The starting design was a 66-residue minibinder that rested two of its helices against a largely helical patch of the target, a tail assembly chaperone from an unclassified Caudoviricetes virus.

Target sequence: MTTKSLFATYQSDSNMEKDGKWIEFPESGVEVLIARAGGSNHRFRMAEMKMYSETDPKELAENPDLYADLLAQVYADCVVLDMRGEGFKDEAGEPMQFSKEVAYQLLKALPDFFEEVRVIASQRSTFRKERDKAIAGN

Starting binder sequence: QDKVERLIRRFARIFYELNPDNPEALKEFFGPGLTFLREEYGMDPKDSKKYERLFEEAYEEFRDEQ

A model of the two together, with the target as the first chain:
């Protein structure tokens, strides 16, 4: 049994935040290796700032689809690190091979899936050591 | 230096556009912004307080224009 403490309860796993945690999407039959969109994931933080440094604030404010597309690229590069499972198939039902480009195309094509990934990746609690199992929608 | 100040103003505006009702989040956005400027644009760390103030002033200026 784990002794209760501040560290046992709240300590984040910084390697998990950078290297990802396998998250189950049971309705779809896939698992996604998700790194933190924030926290100690320096790669994500710098990619996000680079995106902002290259983006016209006026265009960003006026074009929600542009923001979503730019974020999908950052997430495909730095957050969605791998995918697997029986449901990891294209529209024709053929198995897919994971790549950053496949991740990007899926995040663009499936906005509700992308939103679930964003919620999970932004939550500190996803990456706590006490939570070895994580399930989408929970 | 002019490029750094331009980027700080850009970051302040983007932060406002993305978080118009949550000014308390300013510090969470500001830290990564300064790190980016240091690493990618060679911002002098001794100027961090100056650029922090510029960021806050730019944010206030933009918010007041709306």
């Amino acid at each position: 049994m784990t002794t209760k403490s501040l560290f046992a309860t709240y300590q984040s796993d910084s390697n998990m935040e950078k290297d990802g945690k396998w998250i189950e999407f049971p309705e779809s039959g896939v698992e996604v290796l998700i790194a933190r969109a924030g926290g100690s994931n320096h790669r994500f933080r710098m990619a996000e700032m680079k995106m902002y440094s290259e983006t016209d604030p006026k265009e960003l404010a006026e074009n929600p689809d542009l923001y979503a597309d730019l974020l999908a690229q950052v997430y495909a590069d730095c957050v969605v690190l791998d995918m697997r499972g029986e449901g990891f198939k294209d529209e024709a039902g053929e198995p897919m091979q994971f790549s950053k480009e496949v991740a990007y195309q899926l995040l663009k094509a499936l906005p509700d899936f992308f939103e679930e990934v964003r919620v999970i990746a932004s939550q500190r609690s996803t990456f706590r050591k006490e939570r070895d199992k994580a399930i989408a929608g929970n | 230096q002019d490029k750094v100040e331009r980027l700080i103003r850009r970051f302040a505006r983007i932060f406002y556009e993305l978080n118009p009702d949550n000014p308390e989040a300013l510090k969470e956005f500001f830290g990564p912004g300064l790190t980016f400027l240091r690493e990618e644009y060679g911002m002098d760390p001794k100027d961090s307080k100056k650029y922090e103030r510029l960021f806050e002033e730019a944010y206030e200026e933009f918010r007041d224009e709306q």

On the binder's first helix, Leu7, Arg10, Phe11, Arg13, Ile14, Glu17 and Leu18 covered a surface that included the target's Tyr52, Ser53 and Pro57. On the second, Phe29, Pro32, Thr35 and Phe36 gathered around the target's Met46 and Met49, while Glu39 hydrogen-bonded to its His42. All structures and binding outcomes described here were computed predictions, and none was measured experimentally.

The first candidate changed the binder's Arg10 to Lys, and due to this mutation the predicted interaction was reinforced. Lysine kept arginine's contacts with the target's Ser53 and Pro57 and its hydrogen bond to the Thr55 backbone, and added another to the Ser53 backbone. Its amine may have been better placed to reach both carbonyls. Lys10 was carried forward.

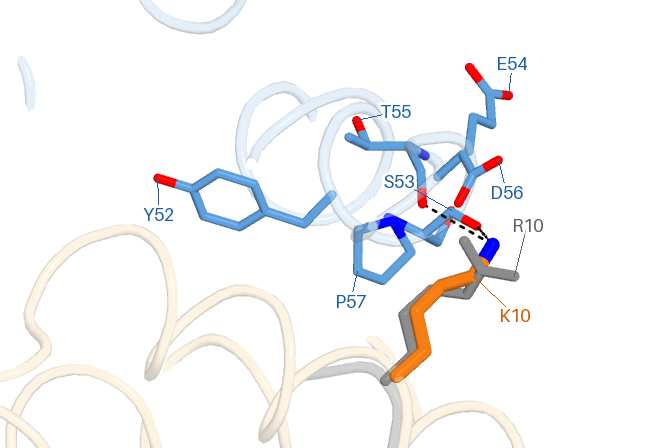
Arg10 to Lys beside target residues Ser53, Thr55 and Pro57, with the old side chain in gray, the new one in orange and the target's residues in blue. Dashes in these pictures mark polar contacts in a single prediction; the text follows the consensus of the predictions, so the two can differ.

Once Pro32 to Asn was in the sequence, predicted affinity was higher. Proline had lain against the target's Met49, whereas asparagine touched both Met49 and Arg45 and hydrogen-bonded to the latter. That bond, which a proline side chain cannot make, plausibly explained the gain, and Asn32 was kept.

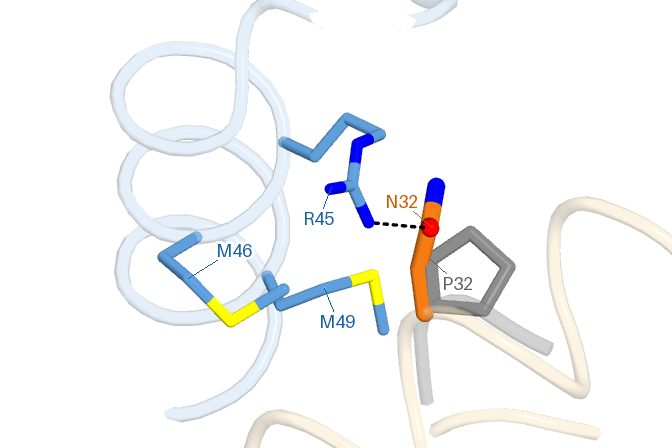
Pro32 to Asn beside target residues Arg45, Met46 and Met49.

Benchmarked against the best design so far, a candidate combining Phe11 to Met, Phe29 to Tyr and Phe36 to Asn ranked far lower for predicted binding. The three phenylalanines had together covered the target's Met46, Met49, Lys50, Tyr52 and Ser53, and without them the binder could not be placed reliably. Disruption of this hydrophobic cluster was a likely cause, although no single mutation could be blamed.

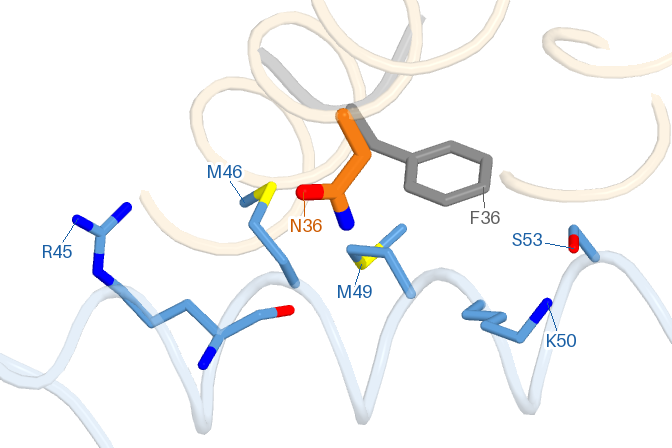
Phe36 to Asn, overlaid on the earlier pose, near target residues Met46, Met49, Lys50 and Ser53.

Following Phe36 to Glu alone, the binder was expected to hold the target far less tightly. No dependable pose emerged, probably because a charged carboxylate was a poor substitute for a ring lying against two target methionines.

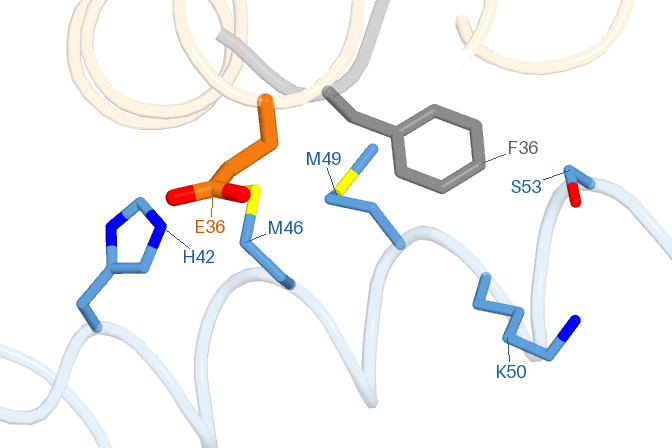
Phe36 to Glu, overlaid on the earlier pose, near target residues Met46, Met49 and Lys50.

Due to Phe36 to Val, the modelled interaction was severely undermined. Valine still reached the target's Met46 and Met49 but fell short of Lys50 and Ser53, and a new contact between the binder's Glu40 and Met46 did not compensate. The position apparently needed size as well as hydrophobicity.

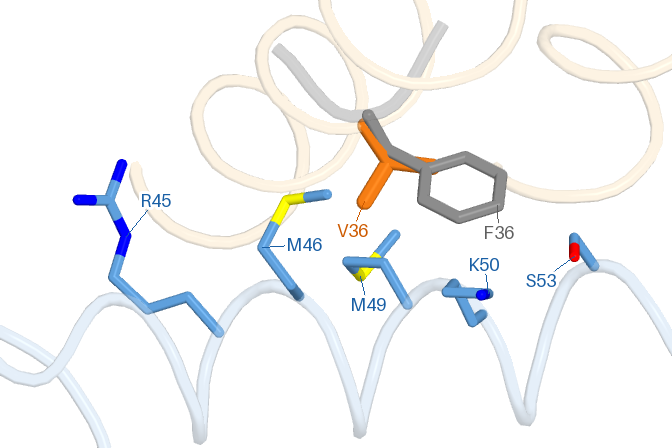
Phe36 to Val among target residues Met46, Met49, Lys50 and Ser53.

Once Lys10 to Tyr, Gly33 to Met and Phe36 to Val were introduced together, computed affinity was far lower. The binder's placement became uncertain, so new contacts could not be read. Val36 had been very costly alone, which left the effects of replacing the hydrogen-bonding lysine and the small glycine unresolved.

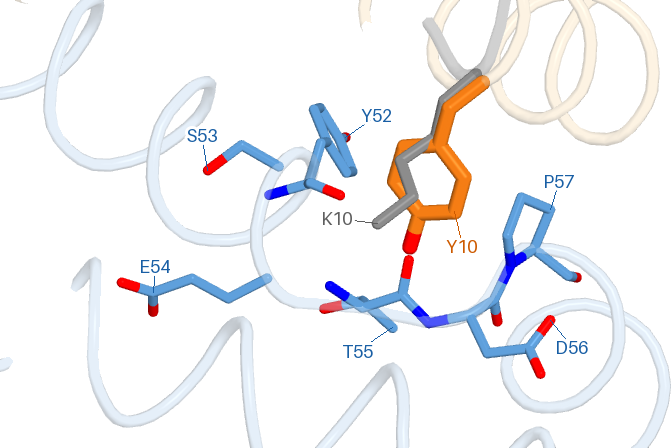
Lys10 to Tyr, overlaid on the earlier pose, near target residues Ser53, Thr55 and Pro57.

Compared with the best design so far, the Glu39 to Lys candidate ranked lower for predicted binding. The hydrogen bond to the target's His42 disappeared, and lysine found no lasting partner, suggesting that an acceptor suited this site better than a positive charge.

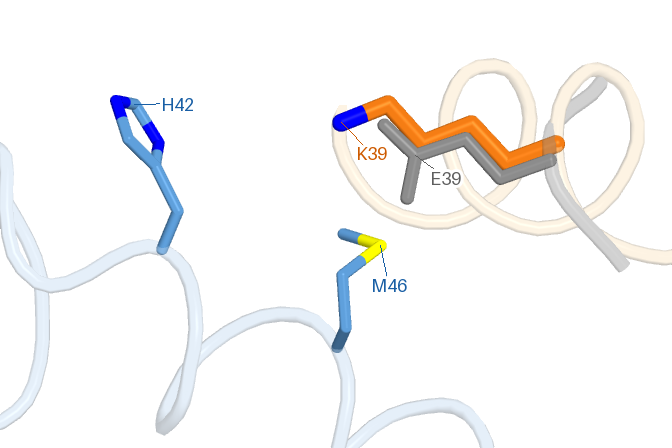
Glu39 to Lys beside target residues His42 and Met46.

Following Phe36 to Tyr, the binder was predicted to bind about as tightly as the best design so far. Tyrosine preserved the ring's contacts with the target's Met46, Met49, Lys50 and Ser53 and added a hydrogen bond to Ser53. That bond may only have repaid the cost of removing water from the hydroxyl, and Phe36 stayed.

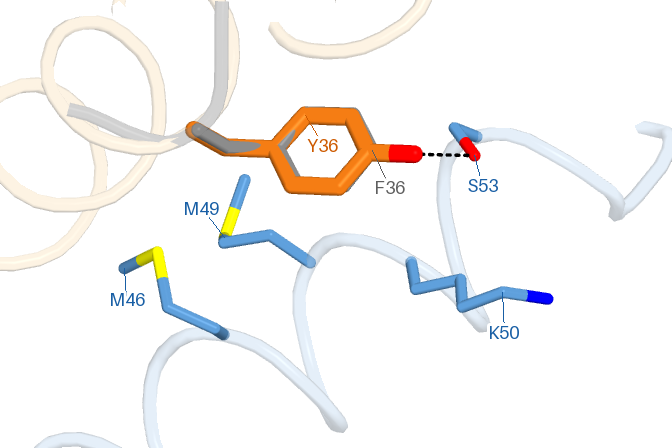
Phe36 to Tyr among target residues Met46, Met49, Lys50 and Ser53.

Due to Thr35 to Phe, the predicted interaction was weakened. Threonine had touched only the target's Met46, while phenylalanine also reached His42 and Arg45, and the binder's Glu39 and Glu40 settled against Met46. However, Glu39 lost its hydrogen bond to His42, which may have outweighed the added packing.

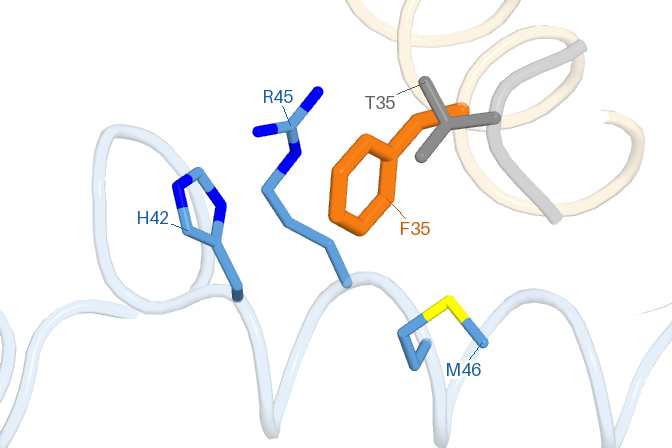
Thr35 to Phe beside target residues His42, Arg45 and Met46.

Once Lys10 to Ala, Ile14 to Tyr and Gly33 to Phe were in place, expected affinity was far lower. No trustworthy pose was found. Alanine could not supply lysine's hydrogen bonds to the target backbone, and the new rings may have crowded the target's Tyr52 and Met49, but these effects could not be separated.

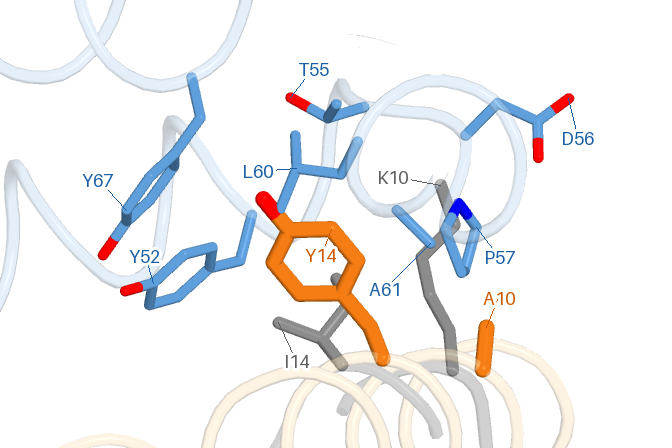
Ile14 to Tyr and Lys10 to Ala, overlaid on the earlier pose, near target residues Tyr52, Thr55, Pro57 and Leu60.

Benchmarked against the best design so far, the Ile14 to Val candidate ranked about equally for predicted binding. Both side chains met the target's Tyr52 and Pro57, so isoleucine's extra carbon seemed dispensable. The mutation was not adopted.

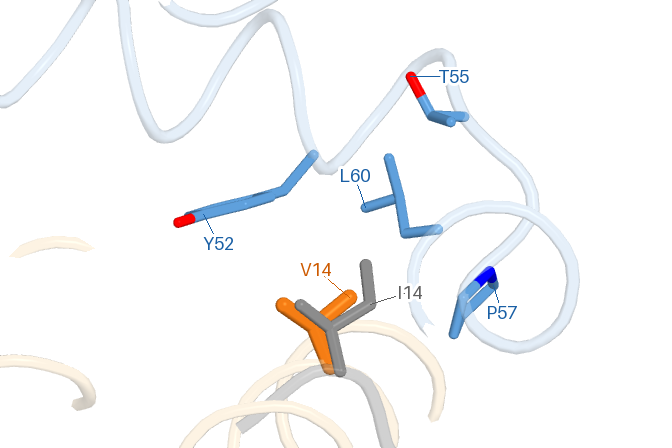
Ile14 to Val beside target residues Tyr52, Pro57 and Leu60.

Following Ile14 to Thr, Leu26 to Met and Thr35 to Met, the binder was predicted to bind more tightly. Thr14 retained the contacts with the target's Tyr52 and Pro57, and position 26 made no persistent target contact before or after. Met35 extended beyond the target's Met46 to His42 and Arg45. The binder's Glu17 also gained contact with Pro57, and its Glu39 and Glu40 with Met46. Unlike phenylalanine, flexible methionine at position 35 coexisted with the Glu39 hydrogen bond, a possible advantage, though no mutation was isolated as the cause. All three were carried forward.

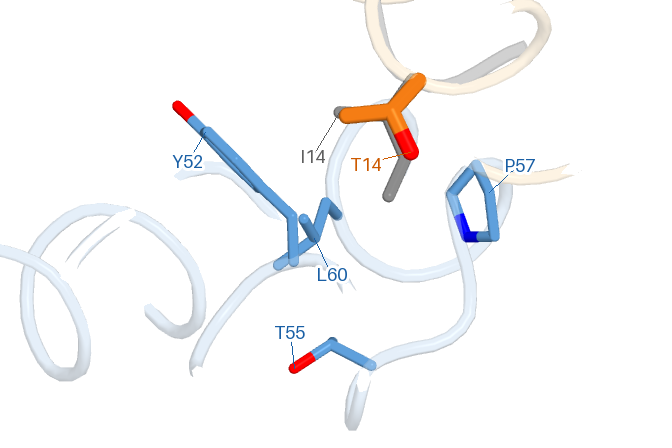
Ile14 to Thr beside target residues Tyr52, Pro57 and Leu60.

With Phe36 to Tyr repeated in this new background, the modelled interaction was essentially undisturbed. The ring again kept its contacts and the hydroxyl again bonded to the target's Ser53, supporting the view that the ring mattered most. Phe36 was retained.

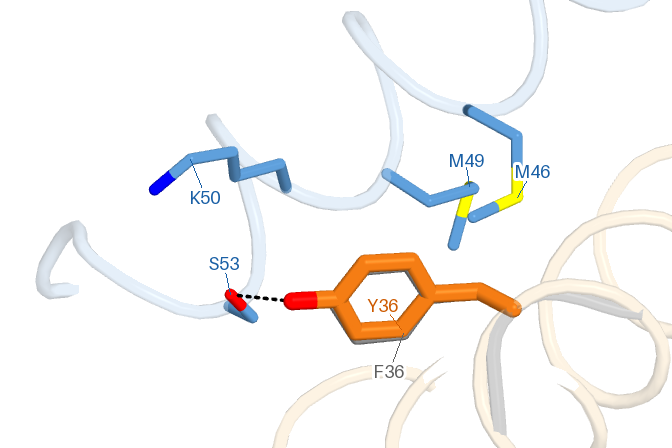
Phe36 to Tyr with target residues Met46, Met49, Lys50 and Ser53.

Once Met35 to Asp was in the sequence, predicted affinity was roughly unchanged. Aspartate still touched the target's Met46 and formed a salt bridge with Arg45, but it left His42, and the binder's Glu39 and Glu40 came away from Met46. Charge pairing apparently offset the lost packing, and Met35 stayed.

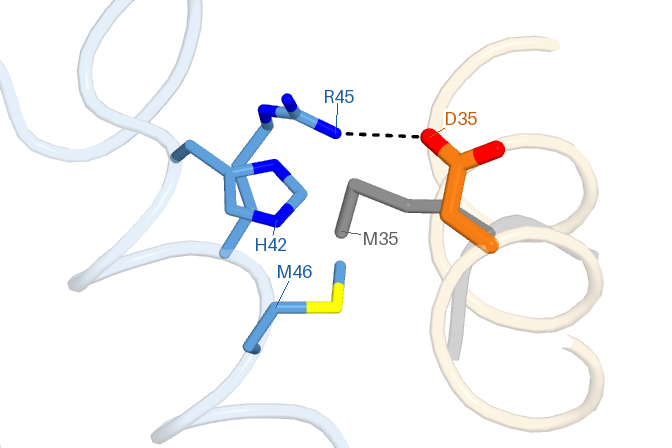
Met35 to Asp beside target residues His42, Arg45 and Met46.

Set against the best design so far, the Asn32 to His candidate ranked lower for computed binding. Histidine lay against the target's Arg45 and Met49 without the hydrogen bond to Arg45, although the binder's Leu18 gained contact with the target's Leu60. As in the comparison with proline, the bond appeared to be what distinguished asparagine.

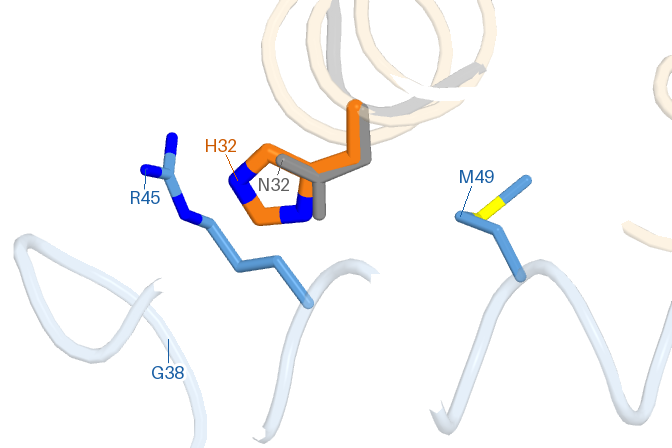
Asn32 to His beside target residues Arg45 and Met49.

Following Glu17 to Leu, the binder was expected to bind about as tightly as before. Leucine kept the contacts with the target's Pro57 and Ala61 and added one with Lys58. The position seemed tolerant of either chemistry, and Glu17 remained.

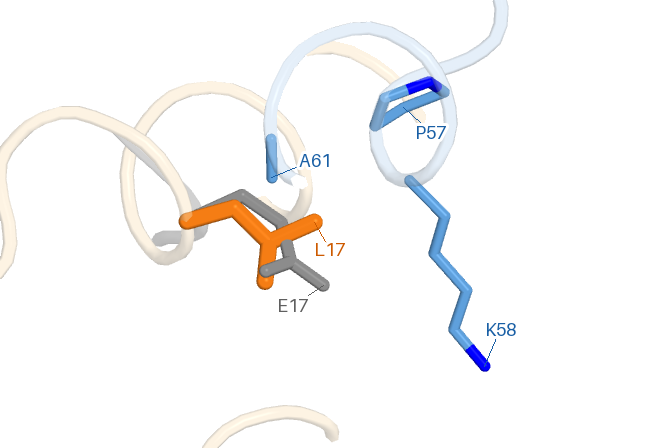
Glu17 to Leu beside target residues Pro57, Lys58 and Ala61.

Due to Leu7 to Ser, the predicted interaction was undermined. Leucine had rested on the target's Ser53, whereas serine made no stable contact. The shorter side chain probably lacked the reach, and may also have supported the helix less well.

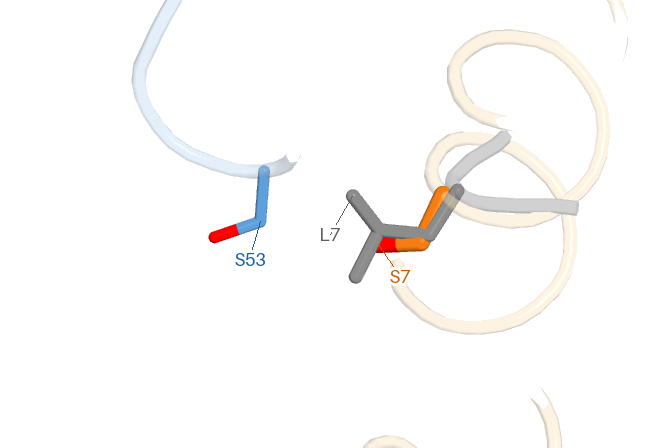
Leu7 to Ser beside the target's Ser53.

Once Phe11 to Asp, Leu18 to Val and Gly33 to Ile were introduced, modelled affinity was far lower. The candidate had no convincing pose. Phe11 had covered the target's Met49, Tyr52 and Ser53, Leu18 had met its Tyr52, Ala61 and Tyr67, and Gly33 had only grazed Met49. A buried charge, lost packing or crowding could each have contributed.

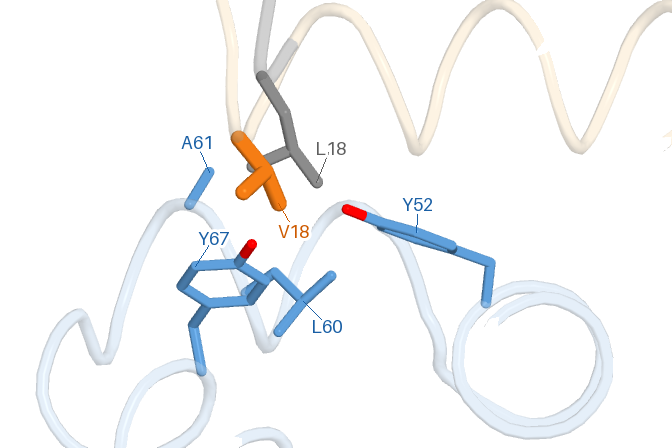
Leu18 to Val among target residues Tyr52, Leu60, Ala61 and Tyr67.

Benchmarked against the best design so far, a candidate with Leu7 to Asn, Arg13 to Ser and Thr14 to Ile ranked lower for predicted binding. Asn7 only brushed the target's Ser53, Ser13 still touched its Pro57, and Ile14 added its Leu60 to the existing contacts, while the binder's Glu17 lost Pro57. Weaker packing at position 7 would agree with the serine result, but was not isolated here.

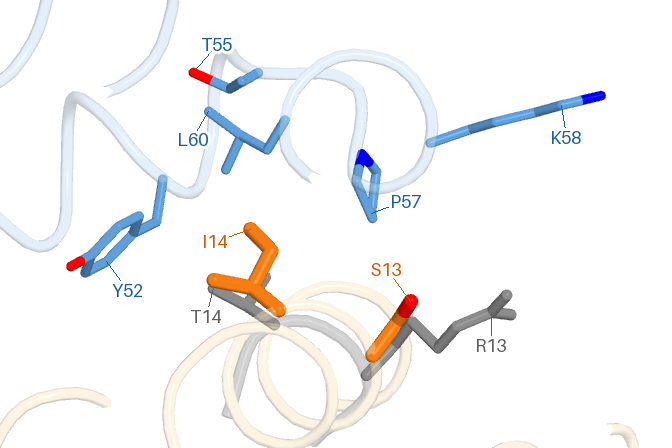
Thr14 to Ile and Arg13 to Ser beside target residues Tyr52, Pro57 and Leu60.

The best design overall therefore carried Arg10 to Lys, Ile14 to Thr, Leu26 to Met, Pro32 to Asn and Thr35 to Met. It ranked far above the starting design for predicted binding, and its interface was modelled with confidence.

Final binder sequence: QDKVERLIRKFARTFYELNPDNPEAMKEFFGNGLMFLREEYGMDPKDSKKYERLFEEAYEEFRDEQ

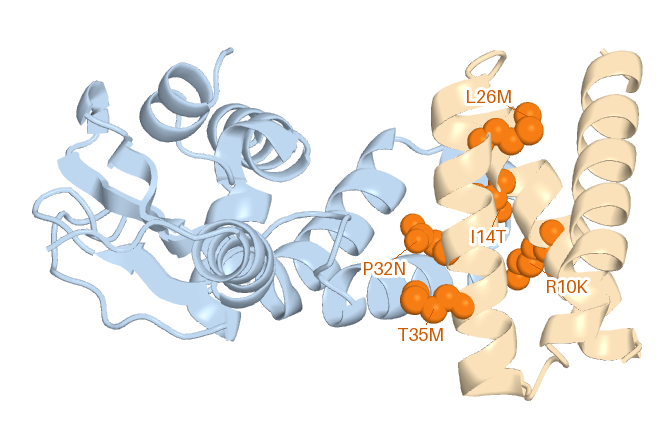
The whole final complex, with the target in pale blue, the binder in pale orange and the side chains that differ from the start as orange spheres.

Taken together, the predictions favored a hydrophobic center over the target's Met46, Met49 and Tyr52. The clearest preference was for an aromatic ring at binder position 36, either phenylalanine or tyrosine. The binder's Phe11, Leu18 and Phe29 completed this center, although they were only changed in combinations. Around it, the predictions favored Leu7 against the target's Ser53 and well-placed polar groups, with Lys10 bonding to the target backbone at Ser53 and Thr55, Asn32 to its Arg45, and Glu39 to its His42.

Binder position 35 accepted either flexible methionine or aspartate paired with the target's Arg45, position 14 accommodated isoleucine, valine or threonine, and position 17 took glutamate or leucine. The predictions argued against a small or charged residue at 36, phenylalanine at 35, histidine at 32, lysine at 39 and a short polar residue at 7. Enlarging Gly33 also warranted caution, although it was never tried alone. Extra contacts did not by themselves improve predicted binding, and the favored designs kept both the aromatic center and the surrounding hydrogen bonds intact.